Scientist: The target is a CoA-binding protein from the FCB group: MNLSKYQNESVIRRLLNESKTIAVYGASNKIWRTSHNICKFLLEVGYEMIPVNPKYDEVLGVKCYPTLSDIETQIDIVDVFRHPSEVIPIAEEAVQIGAKSIWFQESVINEAAAEIASSCGLDVIMDRCILKEYNFLIN

The starting antibody Fv, numbered sequentially along each chain, is: VH: EVQLQESGPGLVKPGGSLSLSCAASGFTFSKNDMSWVRQTPERGLEWVAYIGDGGGPTYAPSTVKGRFTVSRDNAKNTLYLQMNSLTSEDTAVYYCAAIPEGSRLRLDYWGQGTLVTVSS VL: DIQMTQSPASLSASVGDRVTITCRASENIKKHLAWYQQKPGKSPKLLVYNADSLKEGVPSRFSGSGSGTDFSLTISSLQPEDFATYYCQHNYRFPLTFGSGTKLEIK

Predicted structure:
Amino acid sequence: MNLSKYQNESVIRRLLNESKTIAVYGASNKIWRTSHNICKFLLEVGYEMIPVNPKYDEVLGVKCYPTLSDIETQIDIVDVFRHPSEVIPIAEEAVQIGAKSIWFQESVINEAAAEIASSCGLDVIMDRCILKEYNFLIN
Amino acid sequence: EVQLQESGPGLVKPGGSLSLSCAASGFTFSKNDMSWVRQTPERGLEWVAYIGDGGGPTYAPSTVKGRFTVSRDNAKNTLYLQMNSLTSEDTAVYYCAAIPEGSRLRLDYWGQGTLVTVSS
Amino acid sequence: DIQMTQSPASLSASVGDRVTITCRASENIKKHLAWYQQKPGKSPKLLVYNADSLKEGVPSRFSGSGSGTDFSLTISSLQPEDFATYYCQHNYRFPLTFGSGTKLEIK
Repeated sequence: MNLSKYQNESVIRRLLNESKTIAVYGASNKIWRTSHNICKFLLEVGYEMIPVNPKYDEVLGVKCYPTLSDIETQIDIVDVFRHPSEVIPIAEEAVQIGAKSIWFQESVINEAAAEIASSCGLDVIMDRCILKEYNFLIN
Repeated sequence: EVQLQESGPGLVKPGGSLSLSCAASGFTFSKNDMSWVRQTPERGLEWVAYIGDGGGPTYAPSTVKGRFTVSRDNAKNTLYLQMNSLTSEDTAVYYCAAIPEGSRLRLDYWGQGTLVTVSS
Repeated sequence: DIQMTQSPASLSASVGDRVTITCRASENIKKHLAWYQQKPGKSPKLLVYNADSLKEGVPSRFSGSGSGTDFSLTISSLQPEDFATYYCQHNYRFPLTFGSGTKLEIK
């Protein structure tokens, strides 16, 4: 698998600079979870962070949605914190609702999911931490 | 004032092709997703294409998938629809429509429509 | 695909009447529903989005309601310019689909 095609610096920079809404799939209220720290970070730097997890009604004071399809606004980035075996349906849903891009976090590697999204024209980032990329490329 | 103006009408024989364009003004075209919708008296309104503000992603319903290709030129503020392998079922008034920045799949602004007739 | 069932197909009413038209989705679409007005020879015009939010510039006699599967559009006091066909449309997911329309005729 050629991960580098999903790790293009110019695509990452454009996504981070131009995006407004970021849905965090797998957001958590458990403060030791990476997804919680990422949700907090995204709010702090000024994105509209939209948590997605059927377990919660809210995360960090923001309304949490059970699915991507339930979100009422356009989604610029679907930021995915789920096991690689679980991400194909998430990519399919992102396509179905017209999301602009999907970002699979560190260790979330599934080329079939990436291909589903990219074949419809979504930008795809895989196996990268959105916080680390932001701090490296934007700050 | 938002304005959307489709290209002039087309008459084409079955099996033929036609390209439509939609000129946009009065808003920041490059920040708006766009759609094509068609209408007949018999079948009413039918969505036929969507394209994201950057030129992707694109979607089309199964009725036209593979035959219709949507594209855009943000430098020219123009939306396009390439229609191939046309049949009489494709005869309709075609509208372009704009989806406001930040809105999800909501067709706020519509062009005046252009008639496409597929007839032998 | 999500089917949108609209009723009635046509309706006659007098100026000043209160009219209600309905739309049913084949599955739960939450509040992801829009209403459009189309006058003869014109393109559709958005009236209501998110089931109950009135688009800027639309007269306050128009209102939308509902969530889930059952939705309605109400005109509280019908005016002569309200003669049109009204369509519902869901924006929950692709493919986007429209109801078949309700033709409102003024007596």

Colleague: All structures and binding effects here are computed rather than measured, so they could be mistaken.

Scientist: The first candidate is heavy-chain Y59F with light-chain F94R. Y59 hydrogen-bonds to the backbone of target V95, and F94 lies against target Q96, sharing a backbone hydrogen bond. Would dropping it mean missing a better binder?

Colleague: No, predicted binding declines sharply, and no reliable pose emerges. Losing a hydroxyl or swapping a ring for a charge could each be responsible.

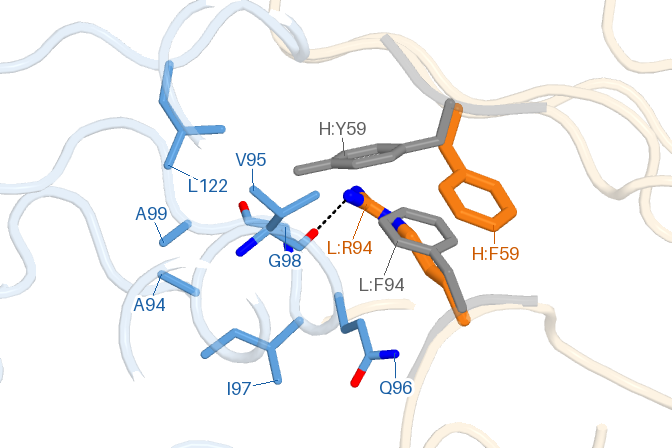
Light-chain F94R and heavy-chain Y59F near target V95, Q96 and G98, with old side chains gray, new ones orange and target residues blue. In every panel, a dashed line is a polar contact in that particular model; the text counts only contacts that most of the models share.

Scientist: How does heavy-chain R104F with light-chain Y92H affect the bound state? R104 hydrogen-bonds to the backbone of target L68, S69 and I71, while Y92 rests on S69.

Colleague: It is predicted to be greatly destabilised, with no dependable pose. Phenylalanine cannot donate arginine's hydrogen bonds, a plausible cause, though Y92H may contribute.

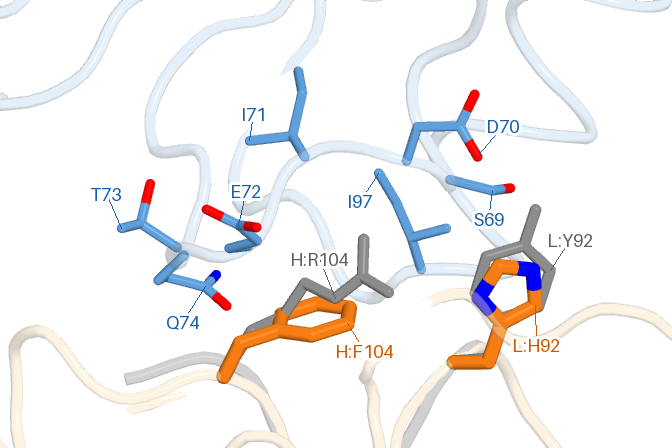
Heavy-chain R104F and light-chain Y92H, overlaid on the earlier pose near target S69, I71 and E72.

Scientist: Should I prioritize heavy-chain S103A with light-chain F94W? S103 grazes target Q74, and F94 contacts target Q96.

Colleague: Yes, predicted binding rises, making this the running best. W94 keeps the Q96 contacts, reaches target G98 and hydrogen-bonds to the backbone of target V95. Heavy-chain R104 also gains contact with target E72. A103 still only grazes Q74, so tryptophan's larger ring and NH donor seem the likelier explanation.

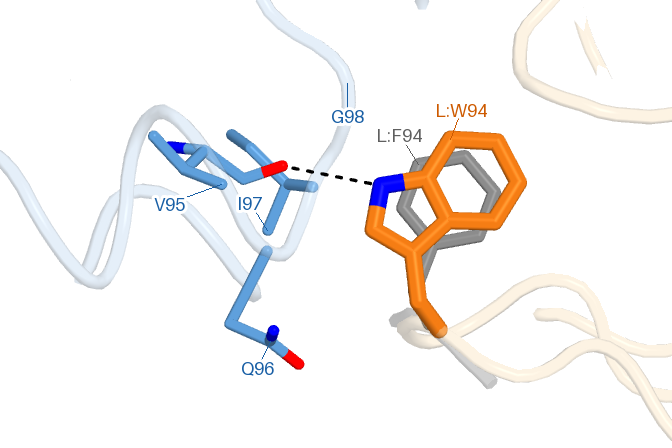
Light-chain F94W beside target V95, Q96 and G98.

Scientist: I'm tempted to drop heavy-chain Y59P/G102I. Y59 contacts target V95 and C120, and G102 shares a backbone hydrogen bond with target Q74. Would I miss an improvement?

Colleague: No, expected binding falls far below the running best. P59 makes no lasting contact. I102 keeps the Q74 bond, but neighbouring contacts shift, with heavy-chain R104 leaving target E72. Both substitutions restrict the backbone and may distort their loops.

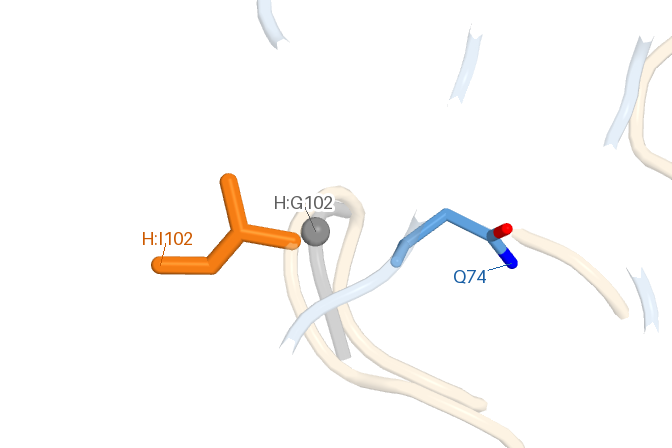
Heavy-chain G102I beside target Q74.

Scientist: What does heavy-chain R104N with light-chain W94L do to the bound state? R104 bonds to the backbone of target S69 and I71, and W94 to that of V95 and Q96.

Colleague: The prediction is severe destabilisation, without a trustworthy pose. Asparagine probably lacks arginine's reach, and leucine has no side-chain donor, so two anchors may weaken together.

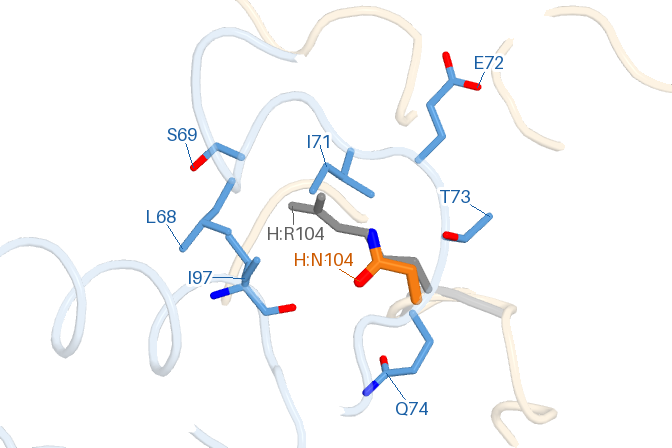
Heavy-chain R104N, overlaid on the earlier pose near target S69, I71 and E72.

Scientist: Does heavy-chain Y59Q with light-chain Y92F deserve priority? Y59 bonds to target V95 and touches C120, while Y92 contacts target S69.

Colleague: Yes, modelled binding improves, and this becomes the running best. F92 still rests on S69, but Q59 only brushes V95 and C120. Light-chain W94 also loses its target Q96 hydrogen bond and G98 contact. The contacts don't explain the gain, though they suggest neither tyrosine hydroxyl is essential.

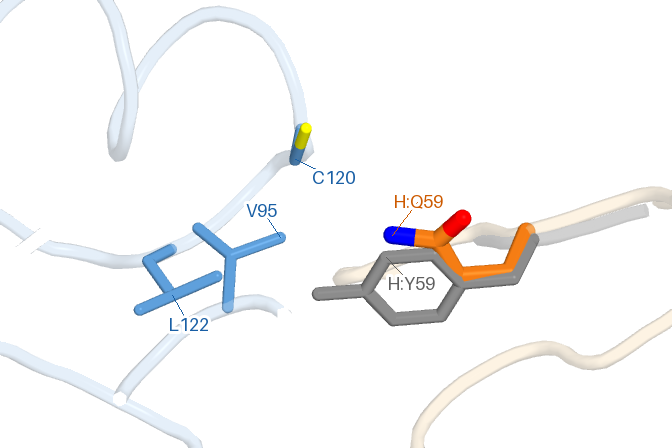
Heavy-chain Y59Q near target V95, C120 and L122.

Scientist: Would skipping heavy-chain G56L/P57V cost me a better binder? G56 skims target G121, and P57 nestles against target K100, G121 and L122.

Colleague: No, predicted binding drops steeply, and the pose is uncertain. Glycine followed by proline may shape a turn that these bulkier residues cannot reproduce.

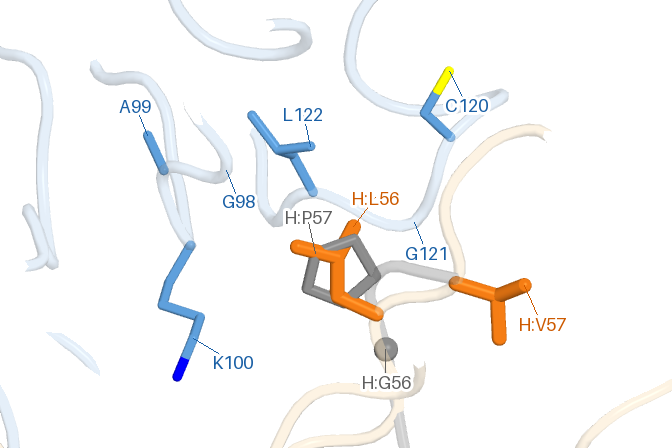
Heavy-chain G56L/P57V, overlaid on the earlier pose near target K100, G121 and L122.

Scientist: How would you characterise the bound state with heavy-chain R104Q and light-chain R93S? R104 bonds to target S69 and I71, and R93 leans on target Q96.

Colleague: Heavily destabilised in the prediction, with no convincing pose. Glutamine can donate hydrogen bonds, but arginine's length and charge probably suit these backbone carbonyls better. R93S could add to the loss.

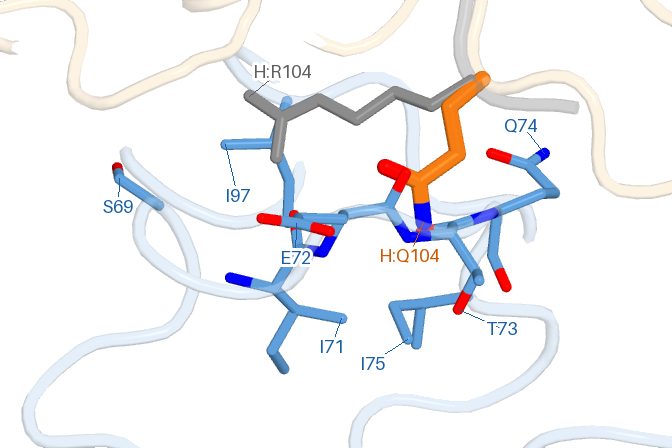
Heavy-chain R104Q, overlaid on the earlier pose near target S69, I71 and E72.

Scientist: Should heavy-chain A103S with light-chain W94L go high on my list? A103 brushes target Q74, while W94 bonds to target V95 and touches Q96.

Colleague: No, computed binding falls substantially. S103 still brushes Q74. L94 keeps the Q96 contact and forms a backbone bond there, but loses the V95 bond. New heavy-chain contacts with target I97 and G98 apparently don't compensate. This points to tryptophan's value, although position 103 changes too.

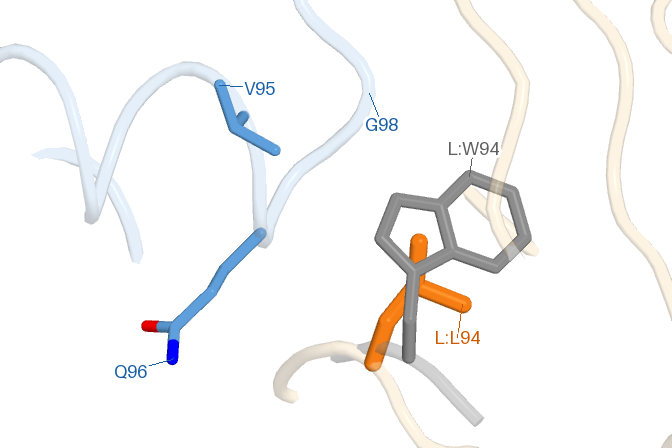
Light-chain W94L beside target V95, Q96 and G98.

Scientist: Could I leave out heavy-chain P57H with light-chain K31E without missing anything? P57 touches target K100, G121 and L122, whereas K31 has no stable contact.

Colleague: Yes, predicted binding is much weaker. H57 trades K100 for target C120, and E31 puts a negative charge near target E72. Repulsion and the loss of proline's shape may both hurt.

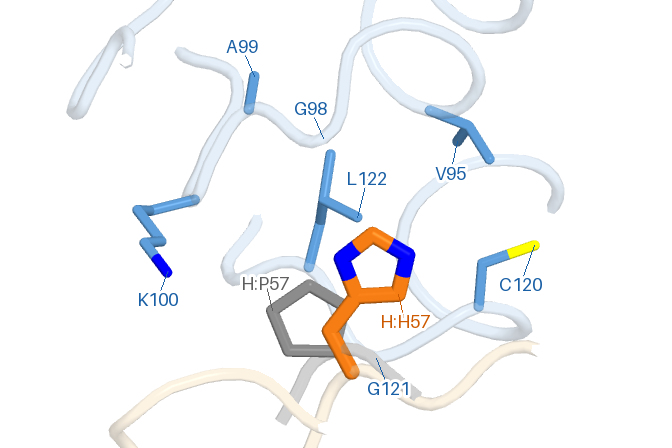
Heavy-chain P57H near target K100, C120, G121 and L122.

Scientist: What is the impact of heavy-chain Y50L/G102L on the bound state? Y50 lightly touches target Q74, G98 and K100, and G102 bonds to Q74's backbone.

Colleague: It is modelled as far less stable, with no reliable pose. Position 102 may need glycine's flexibility, though removing the Y50 ring could also disturb the binding surface.

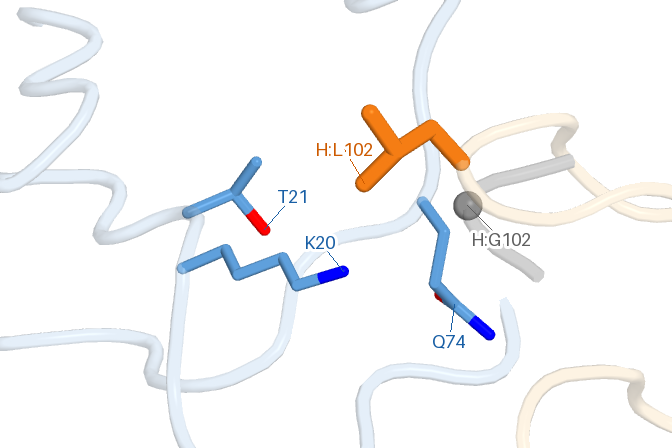
Heavy-chain G102L near target K20, T21 and Q74.

Scientist: Should I prioritize heavy-chain D53E/G56S? D53 forms a salt bridge with target K100, and G56 skims target G121.

Colleague: No, expected binding falls a long way. S56 sits more closely against G121, but E53 loses the salt bridge despite keeping its charge. The extra methylene probably misplaces the carboxylate, or S56 alters the turn.

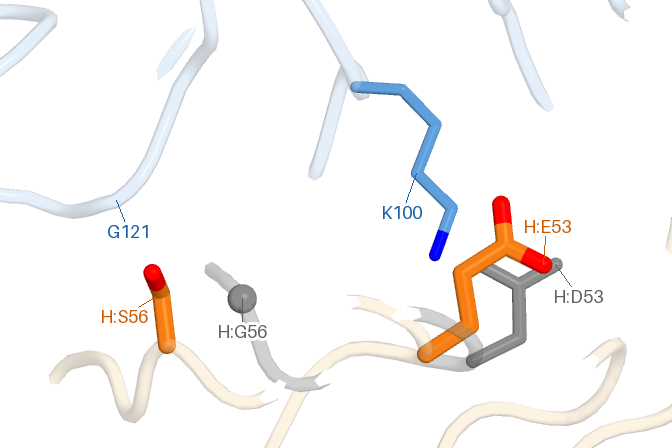
Heavy-chain D53E/G56S beside target K100 and G121.

Scientist: I'm inclined to drop heavy-chain D53S with light-chain R93S. D53 pairs with target K100, and R93 contacts target Q96. Would I be passing over a better binder?

Colleague: No, predicted binding declines. S93 still contacts Q96, and light-chain K30 gains a hydrogen bond to target S69, but S53 hardly reaches K100. The missing salt bridge is the likelier cause.

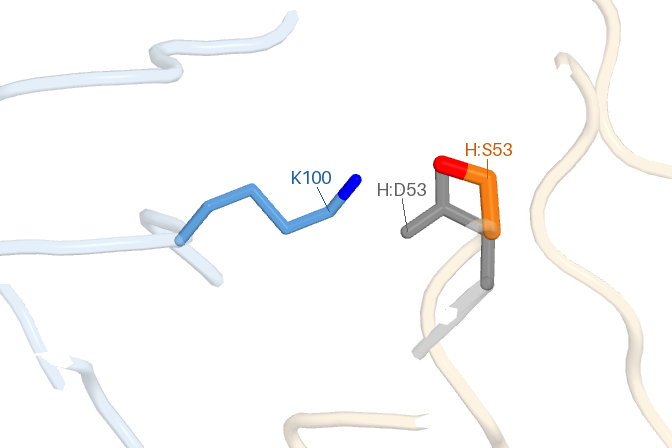
Heavy-chain D53S beside target K100.

Scientist: How does the bound state respond to heavy-chain P57G/G102N? P57 lies against target K100, G121 and L122, and G102 bonds to target Q74.

Colleague: It is predicted to be strongly destabilised, and the pose is unresolved. Glycine removes proline's contact surface and rigidity, while asparagine may constrain the other loop. Their effects can't be separated.

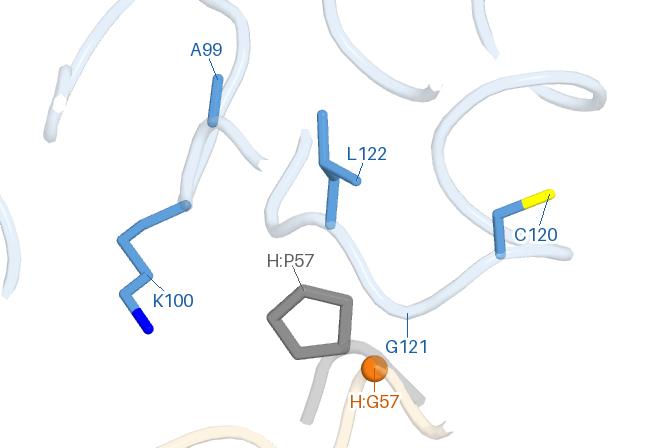
Heavy-chain P57G near target K100, G121 and L122.

Scientist: Is heavy-chain P100G with light-chain K30R worth prioritizing? P100 has no lasting target contact, and K30 forms a salt bridge with target D70.

Colleague: Yes, computed binding rises, giving a new running best. R30 keeps the bridge, G100 stays out of contact, and light-chain W94 regains its target Q96 hydrogen bond and G98 contact. Arginine may pair better with D70, or glycine may let its loop settle; neither is isolated.

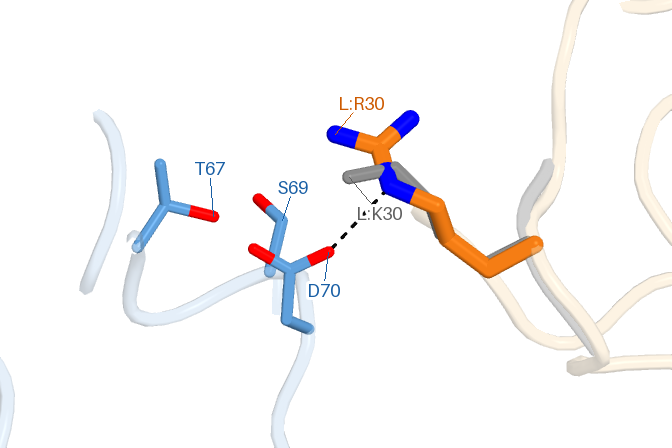
Light-chain K30R near target T67, S69 and D70.

Scientist: If I drop light-chain S53N/K55Q, do I miss a better binder? Neither original residue consistently touches the target.

Colleague: No, predicted binding is about the same, so the running best stays. Light-chain W94 loses its contact with target G98, but both new residues remain off the interface, which probably explains the small effect.

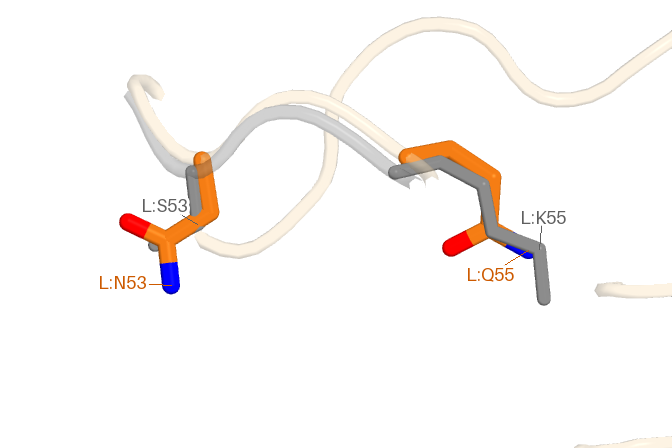
Light-chain S53N/K55Q, with no target residue close enough to draw.

Scientist: Which design is best overall?

Colleague: The one carrying heavy-chain Y59Q/P100G/S103A and light-chain K30R/Y92F/F94W. It is predicted to bind far better than the start, with a confidently modelled interface: VH: EVQLQESGPGLVKPGGSLSLSCAASGFTFSKNDMSWVRQTPERGLEWVAYIGDGGGPTQAPSTVKGRFTVSRDNAKNTLYLQMNSLTSEDTAVYYCAAIGEGARLRLDYWGQGTLVTVSS VL: DIQMTQSPASLSASVGDRVTITCRASENIRKHLAWYQQKPGKSPKLLVYNADSLKEGVPSRFSGSGSGTDFSLTISSLQPEDFATYYCQHNFRWPLTFGSGTKLEIK

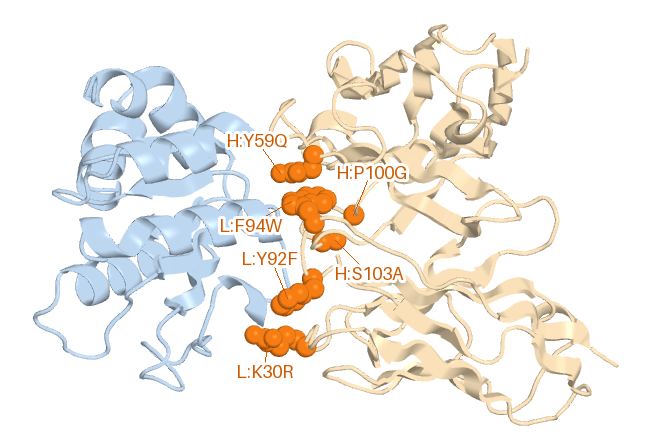
The final complex, with the target pale blue, the binder pale orange and the changed side chains as orange spheres.

Scientist: What does this target want from a binder?

Colleague: The predictions favor side-chain donors that reach its exposed backbone: arginine at heavy-chain 104 for target S69 and I71, and tryptophan at light-chain 94 for target V95. They also favor matched charges, with heavy-chain D33 and D53 on target K100, heavy-chain E101 on target K20, and light-chain R30 on target D70. Heavy-chain P57 fits against target G121 and L122, and heavy-chain G102 bonds to target Q74. Light-chain H32, F92 and R93 add contacts with target E72, S69 and Q96, respectively.

The predictions argue against replacing heavy-chain D53, P57 or R104, adding side chains at heavy-chain G56 or G102, shrinking light-chain W94, or placing an acid near target E72. Every mutation comes paired with another, so each single-position lesson remains an inference.